User: The target is an AraC-like DNA-binding protein from Pedobacter cryoconitis. Its site spans several helices and neighbouring loops, mixing hydrophobic and charged side chains.

Target sequence: MYGGGQEIKCSTMKNSESYNTMLLNRLLIFIEANIRDTSLNATVICDHLGVSRTVLYVRLRNSTCQTLHEFIKSVRLKRSLLLLQEERLNIGQIAYEVGFSSHSYFDRCFVDYFGFRPKDYSLNKPIVKKEAWN

Starting minibinder, 65 residues: MSSSLQLKLHIAFIRFIRAKKNKGNLEEPRREFREARRELERSGSSPERRRYLRAYQAIYDRYAA

Structure prediction before any mutation:
């Protein structure tokens, strides 16, 4: 249990929370706009954001506990949920649409991240309809 | 404002997935998600944001019990 430095954490969070939120939001938007680009990497991202690798990695780790690679993957996997929900593309097409280099790699990453296969996600039950009963 | 809210939802989601994998406390990530959901609902969510919210919610619901 690391309880020391409470005041430092508060001060740092106040000063950098707005900056971190703006930076990570710009990161998220950029990843989503370029989600299919398999060559998306730290150099391209840092150039776009106008920050060093160190600044990006520290801010990302502090907010998410993820590396840049892990964060990009999480955004791609999240987007795949939307595409699965739309039921317009097959799973292989979805893998490429969200920037994975192969269907089998996508399947493995999806199972590792979510704990079930993409084909088991297909939900056709509208949550809005259940809420509308009230 | 709305773009920072989408980041908040994604970070809460990342934390939920990590807690689930590590057999950790799921209540805090769930609370963060609920707070972000309420904020998004108050802001008059677009159809696209409701799709994102529904996709996230389906994952949370899968592990609710």
């Amino acid at each position: 249990m690391y309880g020391g430095g409470q005041e430092i954490k508060c001060s740092t969070m106040k000063n950098s929370e707005s900056y971190n939120t703006m930076l990570l939001n710009r990161l998220l938007i950029f990843i989503e706009a370029n989600i299919r680009d398999t060559s998306l990497n730290a150099t391209v991202i840092c150039d776009h954001l106008g920050v060093s690798r160190t600044v990006l990695y520290v801010r990302l780790r502090n907010s998410t506990c993820q590396t840049l690679h892990e964060f990009i993957k999480s955004v791609r996997l999240k987007r795949s949920l939307l595409l699965l929900q739309e039921e317009r593309l097959n799973i292989g097409q979805i893998a490429y649409e969200v920037g994975f280099s192969s269907h089998s790699y996508f399947d493995r990453c999806f199972v590792d991240y979510f704990g079930f296969r993409p084909k088991d996600y297909s939900l056709n039950k509208p949550i809005v309809k259940k809420e509308a009963w009230n | 404002m709305s773009s920072s809210l989408q980041l908040k939802l994604h970070i809460a989601f990342i934390r939920f997935i990590r807690a689930k994998k590590n057999k950790g406390n799921l209540e805090e990530p769930r609370r963060e998600f609920r707070e972000a959901r309420r904020e998004l609902e108050r802001s008059g969510s677009s159809p696209e944001r409701r799709r994102y919210l529904r996709a996230y919610q389906a994952i949370y619901d899968r592990y609710a019990a």

How do they meet?

Model: Every structure and outcome here is a computed prediction, not an experimental measurement. Binder helix 1 lays L7, H10 and I14 along a surface that includes target L28, F71 and S74, while its F13 and I17 meet target Y113. Helix 3 sets Y52 and Y56 against target K78, and I59 among target L81, F114, F116 and Y121.

User: What does the binder substitution K20L do in helix 1?

Model: Computed binding stays about level. The lysine has no stable partner, and although leucine rests against target W133, that brings no evident benefit. K20 stays.

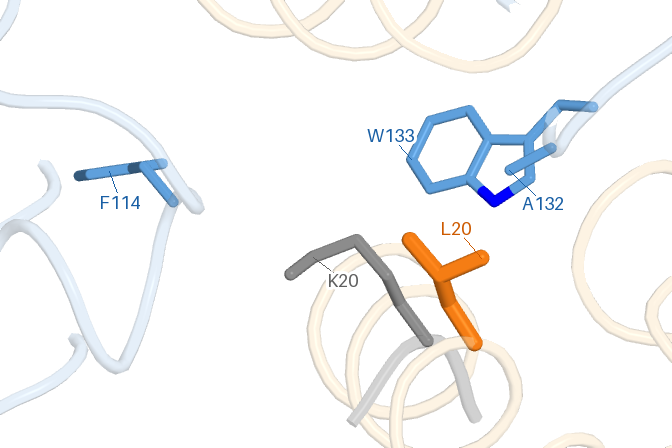
K20L near target F114 and W133, with the old side chain gray, the new one orange and target residues blue. In every panel, a dashed line is a polar contact in that particular model; the text follows the consensus of the predictions, so the two can differ.

User: And S4E, early in that helix?

Model: The modelled interface is essentially unchanged. Serine grazes target T21 and N25; glutamate leans more fully on T21 but finds no charged partner. S4 is retained.

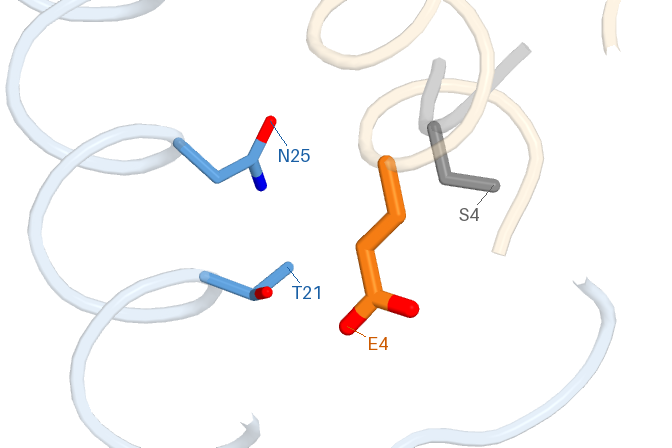
S4E beside target T21 and N25.

User: What about A58S in helix 3?

Model: The modelled interface improves, making this the running best. Alanine only brushes target Y121, L123 and I127, whereas serine sits against Y121 and hydrogen-bonds to it. The added hydroxyl probably secures this edge of the site, though binder A55 loses contact with target L81.

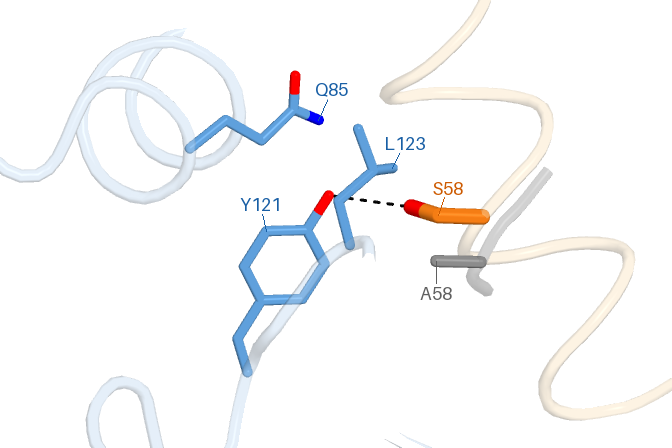
A58S with target Q85, Y121 and L123.

User: How does Q6N fare in helix 1?

Model: By the model, it is about as likely to bind, so Q6 stays. The shorter amide mostly withdraws from target L28, suggesting that glutamine's contact there matters little.

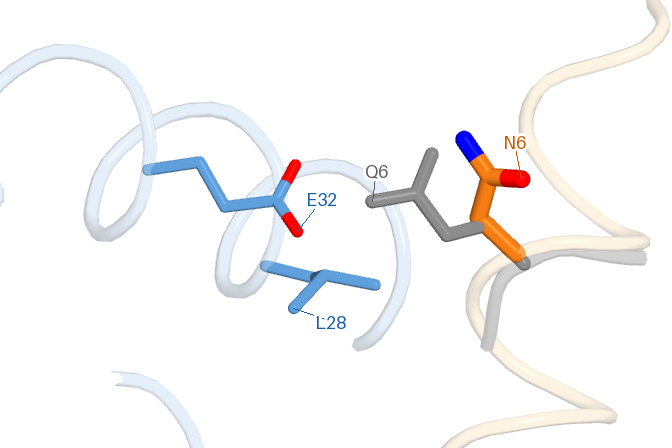
Q6N with target L28 and E32.

User: And R51K in helix 3?

Model: Computed binding holds steady. Lysine preserves arginine's salt bridge to target E86 and also meets target L82, while some packing on target aromatics disappears elsewhere. Either positive side chain seems to serve, and R51 remains.

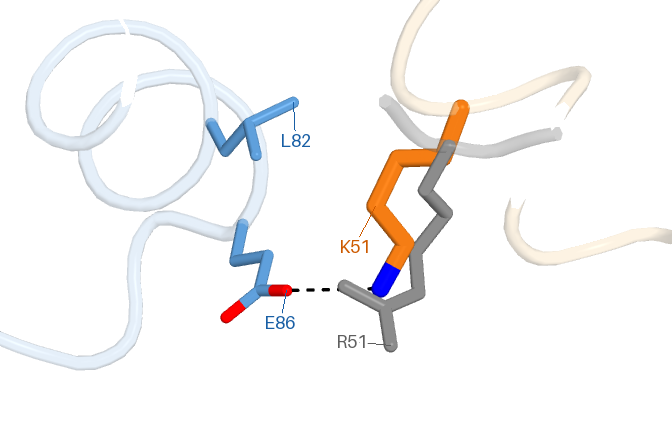
R51K with target L82 and E86.

User: What happens with R18F, K20E and R51T together?

Model: Computed binding goes down, and the set is dropped. Binder R18 gives up its hydrogen bond to the target C65 backbone, K20 the contact it has with target W133 in the running best, and R51 its bridge to target E86. None of the replacements finds a lasting partner. The binder also shifts, breaking its S58 hydrogen bond, so no single substitution can be blamed.

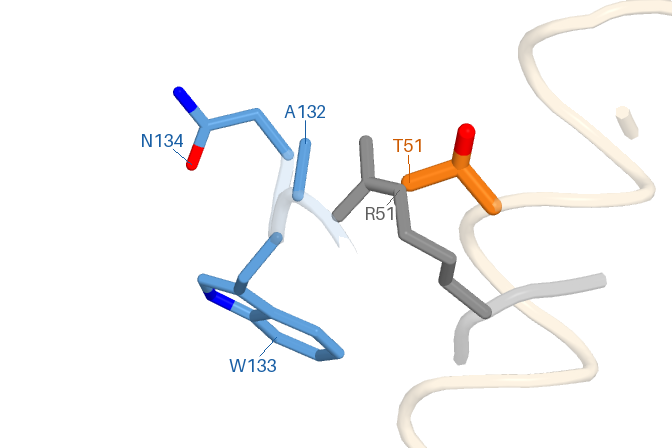
R51T with target A132, W133 and N134, the old binder overlaid on the new pose.

User: What about Y56F in helix 3?

Model: The modelled interface deteriorates sharply, so Y56 stays. Both rings lie against target K78, and the contacts don't explain the drop. The tyrosine hydroxyl seems to matter despite having no evident hydrogen bond to the target.

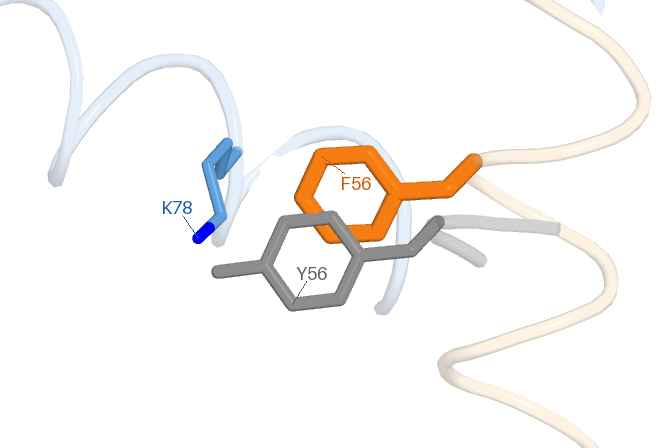
Y56F beside target K78.

User: And R51L alone?

Model: This design is less likely to bind, by the model, and is set aside. Leucine skims target L82 and Q85 and cannot form the salt bridge to target E86. Since lysine is tolerated here, the missing positive charge is a plausible cause.

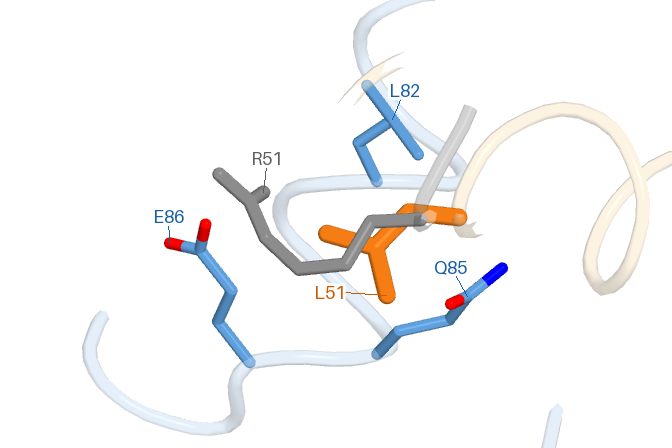
R51L with target L82, Q85 and E86.

User: What comes of the helix 1 trial combining H10V, I11M and R18M?

Model: Computed binding goes down steeply, and none is kept. Beforehand, binder H10 nestles among target F71, S74, V75 and K78, I11 touches target T64, and R18 bonds to the target C65 backbone. The variant cannot be placed reliably, so its contacts are unknown, as is each substitution's share of the damage.

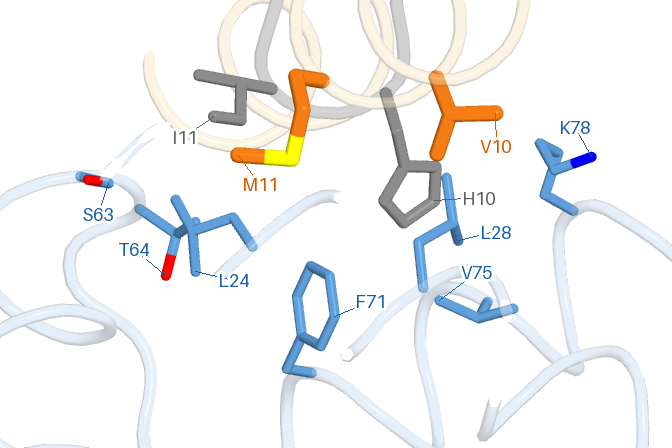
H10V and I11M with target residues including T64, F71, V75 and K78.

User: And M1R, at the binder's N-terminus?

Model: There is no real change in computed binding. Neither side chain engages the target consistently from this loop, and M1 stays.

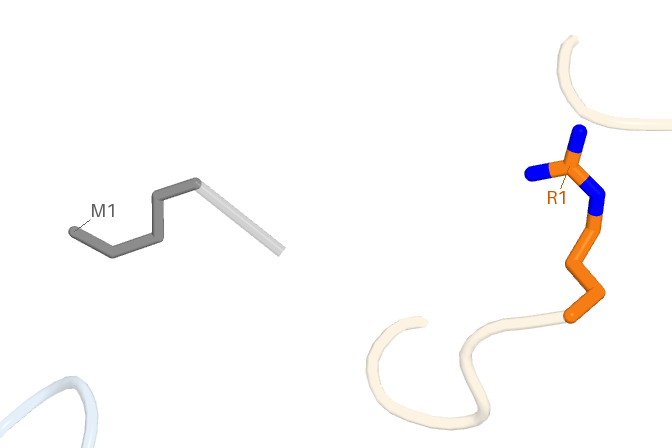
M1R, the old binder overlaid on the new pose, with no target residue near enough to draw.

User: What does I14L do in helix 1?

Model: It makes the design far less likely to bind, by the model, so I14 remains. Isoleucine fits against target T64, Q66 and F71; leucine trades T64 for target Y113. The binder moves, and helix 3 loses its links to target E86 and Y121, although binder R62 reaches target N124. The two side chains are isomers, so the position of the branch probably matters.

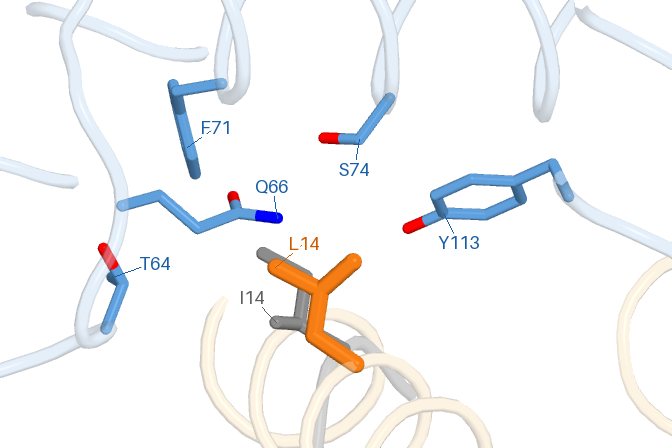
I14L among target T64, Q66, F71, S74 and Y113.

User: How about H10F?

Model: Computed binding goes up, and F10 joins S58 in the running best. Phenylalanine forfeits histidine's hydrogen bond to target S74 but still lies among target F71, S74, V75 and K78, and now reaches L28 too. A larger, nonpolar ring apparently suits this mostly hydrophobic pocket. Elsewhere, binder S3 gains a hydrogen bond to target N25.

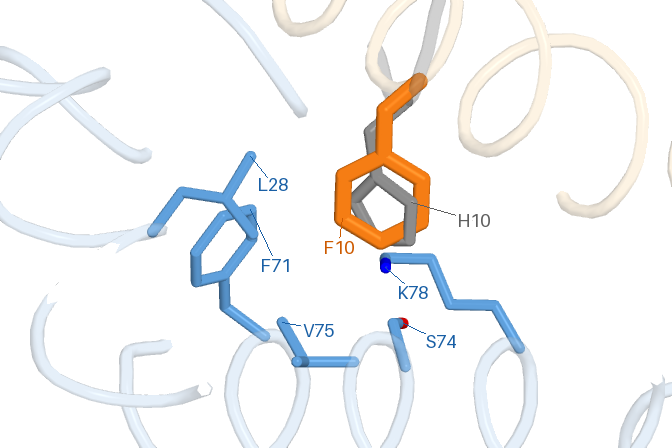
H10F among target L28, F71, S74, V75 and K78.

User: And I17V, further along helix 1?

Model: The modelled interface is neither better nor worse. The smaller valine keeps target Y113 and loses target F114, a contact that appears dispensable here. I17 stays.

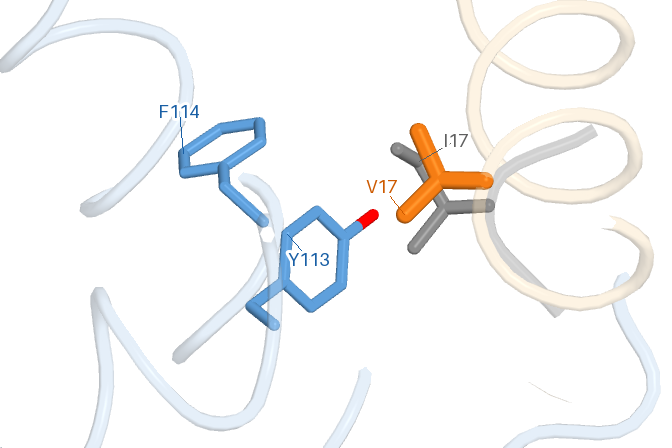
I17V beside target Y113 and F114.

User: What about Q6R and R15H in helix 1, with Y52E in helix 3?

Model: Together they improve the modelled interface, and all enter the running best. Binder Q6 has no regular partner by now, whereas R6 forms a salt bridge with target E32. H15 keeps arginine's hydrogen bond to the target S63 backbone. E52 replaces tyrosine's hydrogen bond to target K78, and its packing there and on target R79 and L82, with a salt bridge to K78.

Charge pairing may explain the gain, though R6 is also near target K78, E52 is near target E32, and binder R51 loses its bridge. The trial isolates no single substitution.

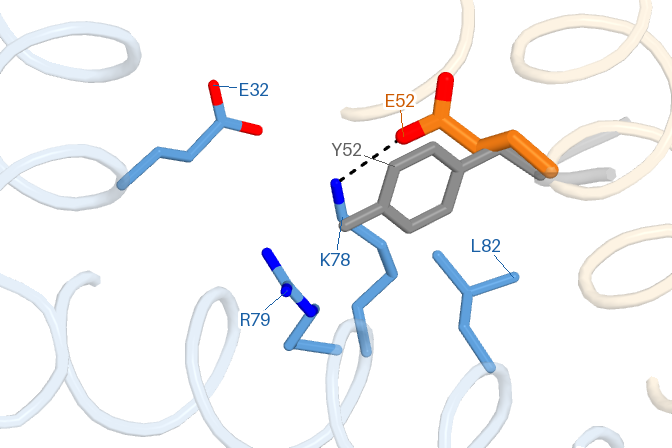
Y52E with target E32, K78, R79 and L82.

User: What follows from S4T and F13Y in helix 1, plus A55S in helix 3?

Model: The modelled interface deteriorates greatly, and the set is discarded. T4 settles on target T21, which serine only grazes. Y13 adds target K78 and Y113 to phenylalanine's contact with target F114, and S55 hydrogen-bonds to K78 where alanine makes only glancing contacts. New hydroxyls around that lysine might disturb its surroundings, but the contacts give no clear cause.

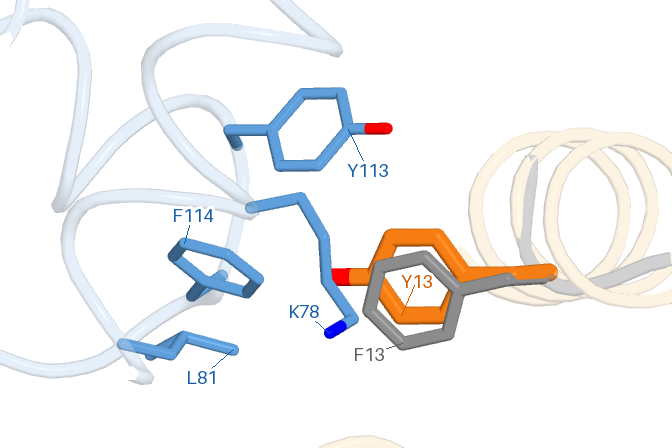
F13Y with target K78, L81, Y113 and F114.

User: And R6W, I11Y and I17V, all in helix 1?

Model: By the model, this design is much less likely to bind, so the running best stands. W6 loses the bridge to target E32 and gains no firm contact. Y11 spreads beyond isoleucine's partner, target S63, onto target L24 and T64, while V17 again lets go of target F114. Since I17V alone is neutral in an earlier design, the lost charge or added bulk is the likelier cause.

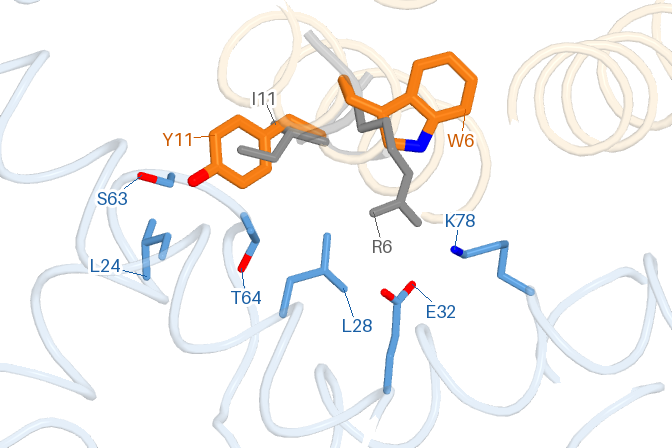
I11Y and R6W with target residues including L24, E32, S63 and T64.

User: What does S3A do at the start of helix 1?

Model: Computed binding hardly moves. Serine now only brushes target N25, as does alanine, so the hydroxyl seems unimportant. S3 stays.

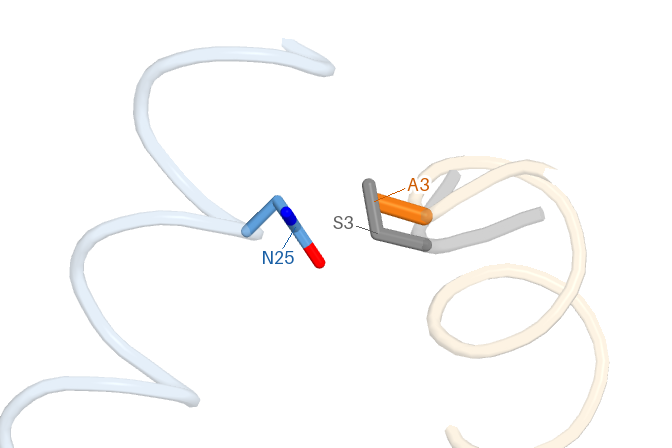
S3A beside target N25.

User: Which design is best overall?

Model: The one carrying Q6R, H10F, R15H, Y52E and A58S. Its computed binding is far above the starting design's, and its interface is predicted with confidence.

Final sequence: MSSSLRLKLFIAFIHFIRAKKNKGNLEEPRREFREARRELERSGSSPERRRELRAYQSIYDRYAA

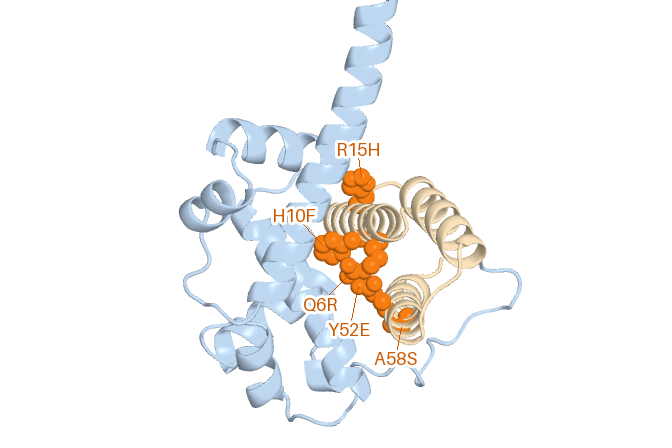
The final complex, with the target pale blue, the binder pale orange and side chains that differ from the start as orange spheres.

User: So what does this target want from a binder?

Model: The predictions favor a closely fitted hydrophobic core: binder F10 in the pocket formed by target L28, F71 and V75, I14 against target F71, and F13, I17 and I59 on the aromatic patch around target F114. Around it, they favor a small hydroxyl at binder position 58 for target Y121, and tyrosine at 56 against target K78. Binder R6 and E52 complement target E32 and K78, though they are supported only as a set with H15. A positive side chain at binder position 51 is preferred, at least while it reaches target E86.

They disfavor the seemingly conservative I14L and Y56F, as well as the combinations that shrink position 10, add hydroxyls at 13 and 55, or put bulky aromatics at 6 and 11. Extra contacts alone do not reliably raise computed binding.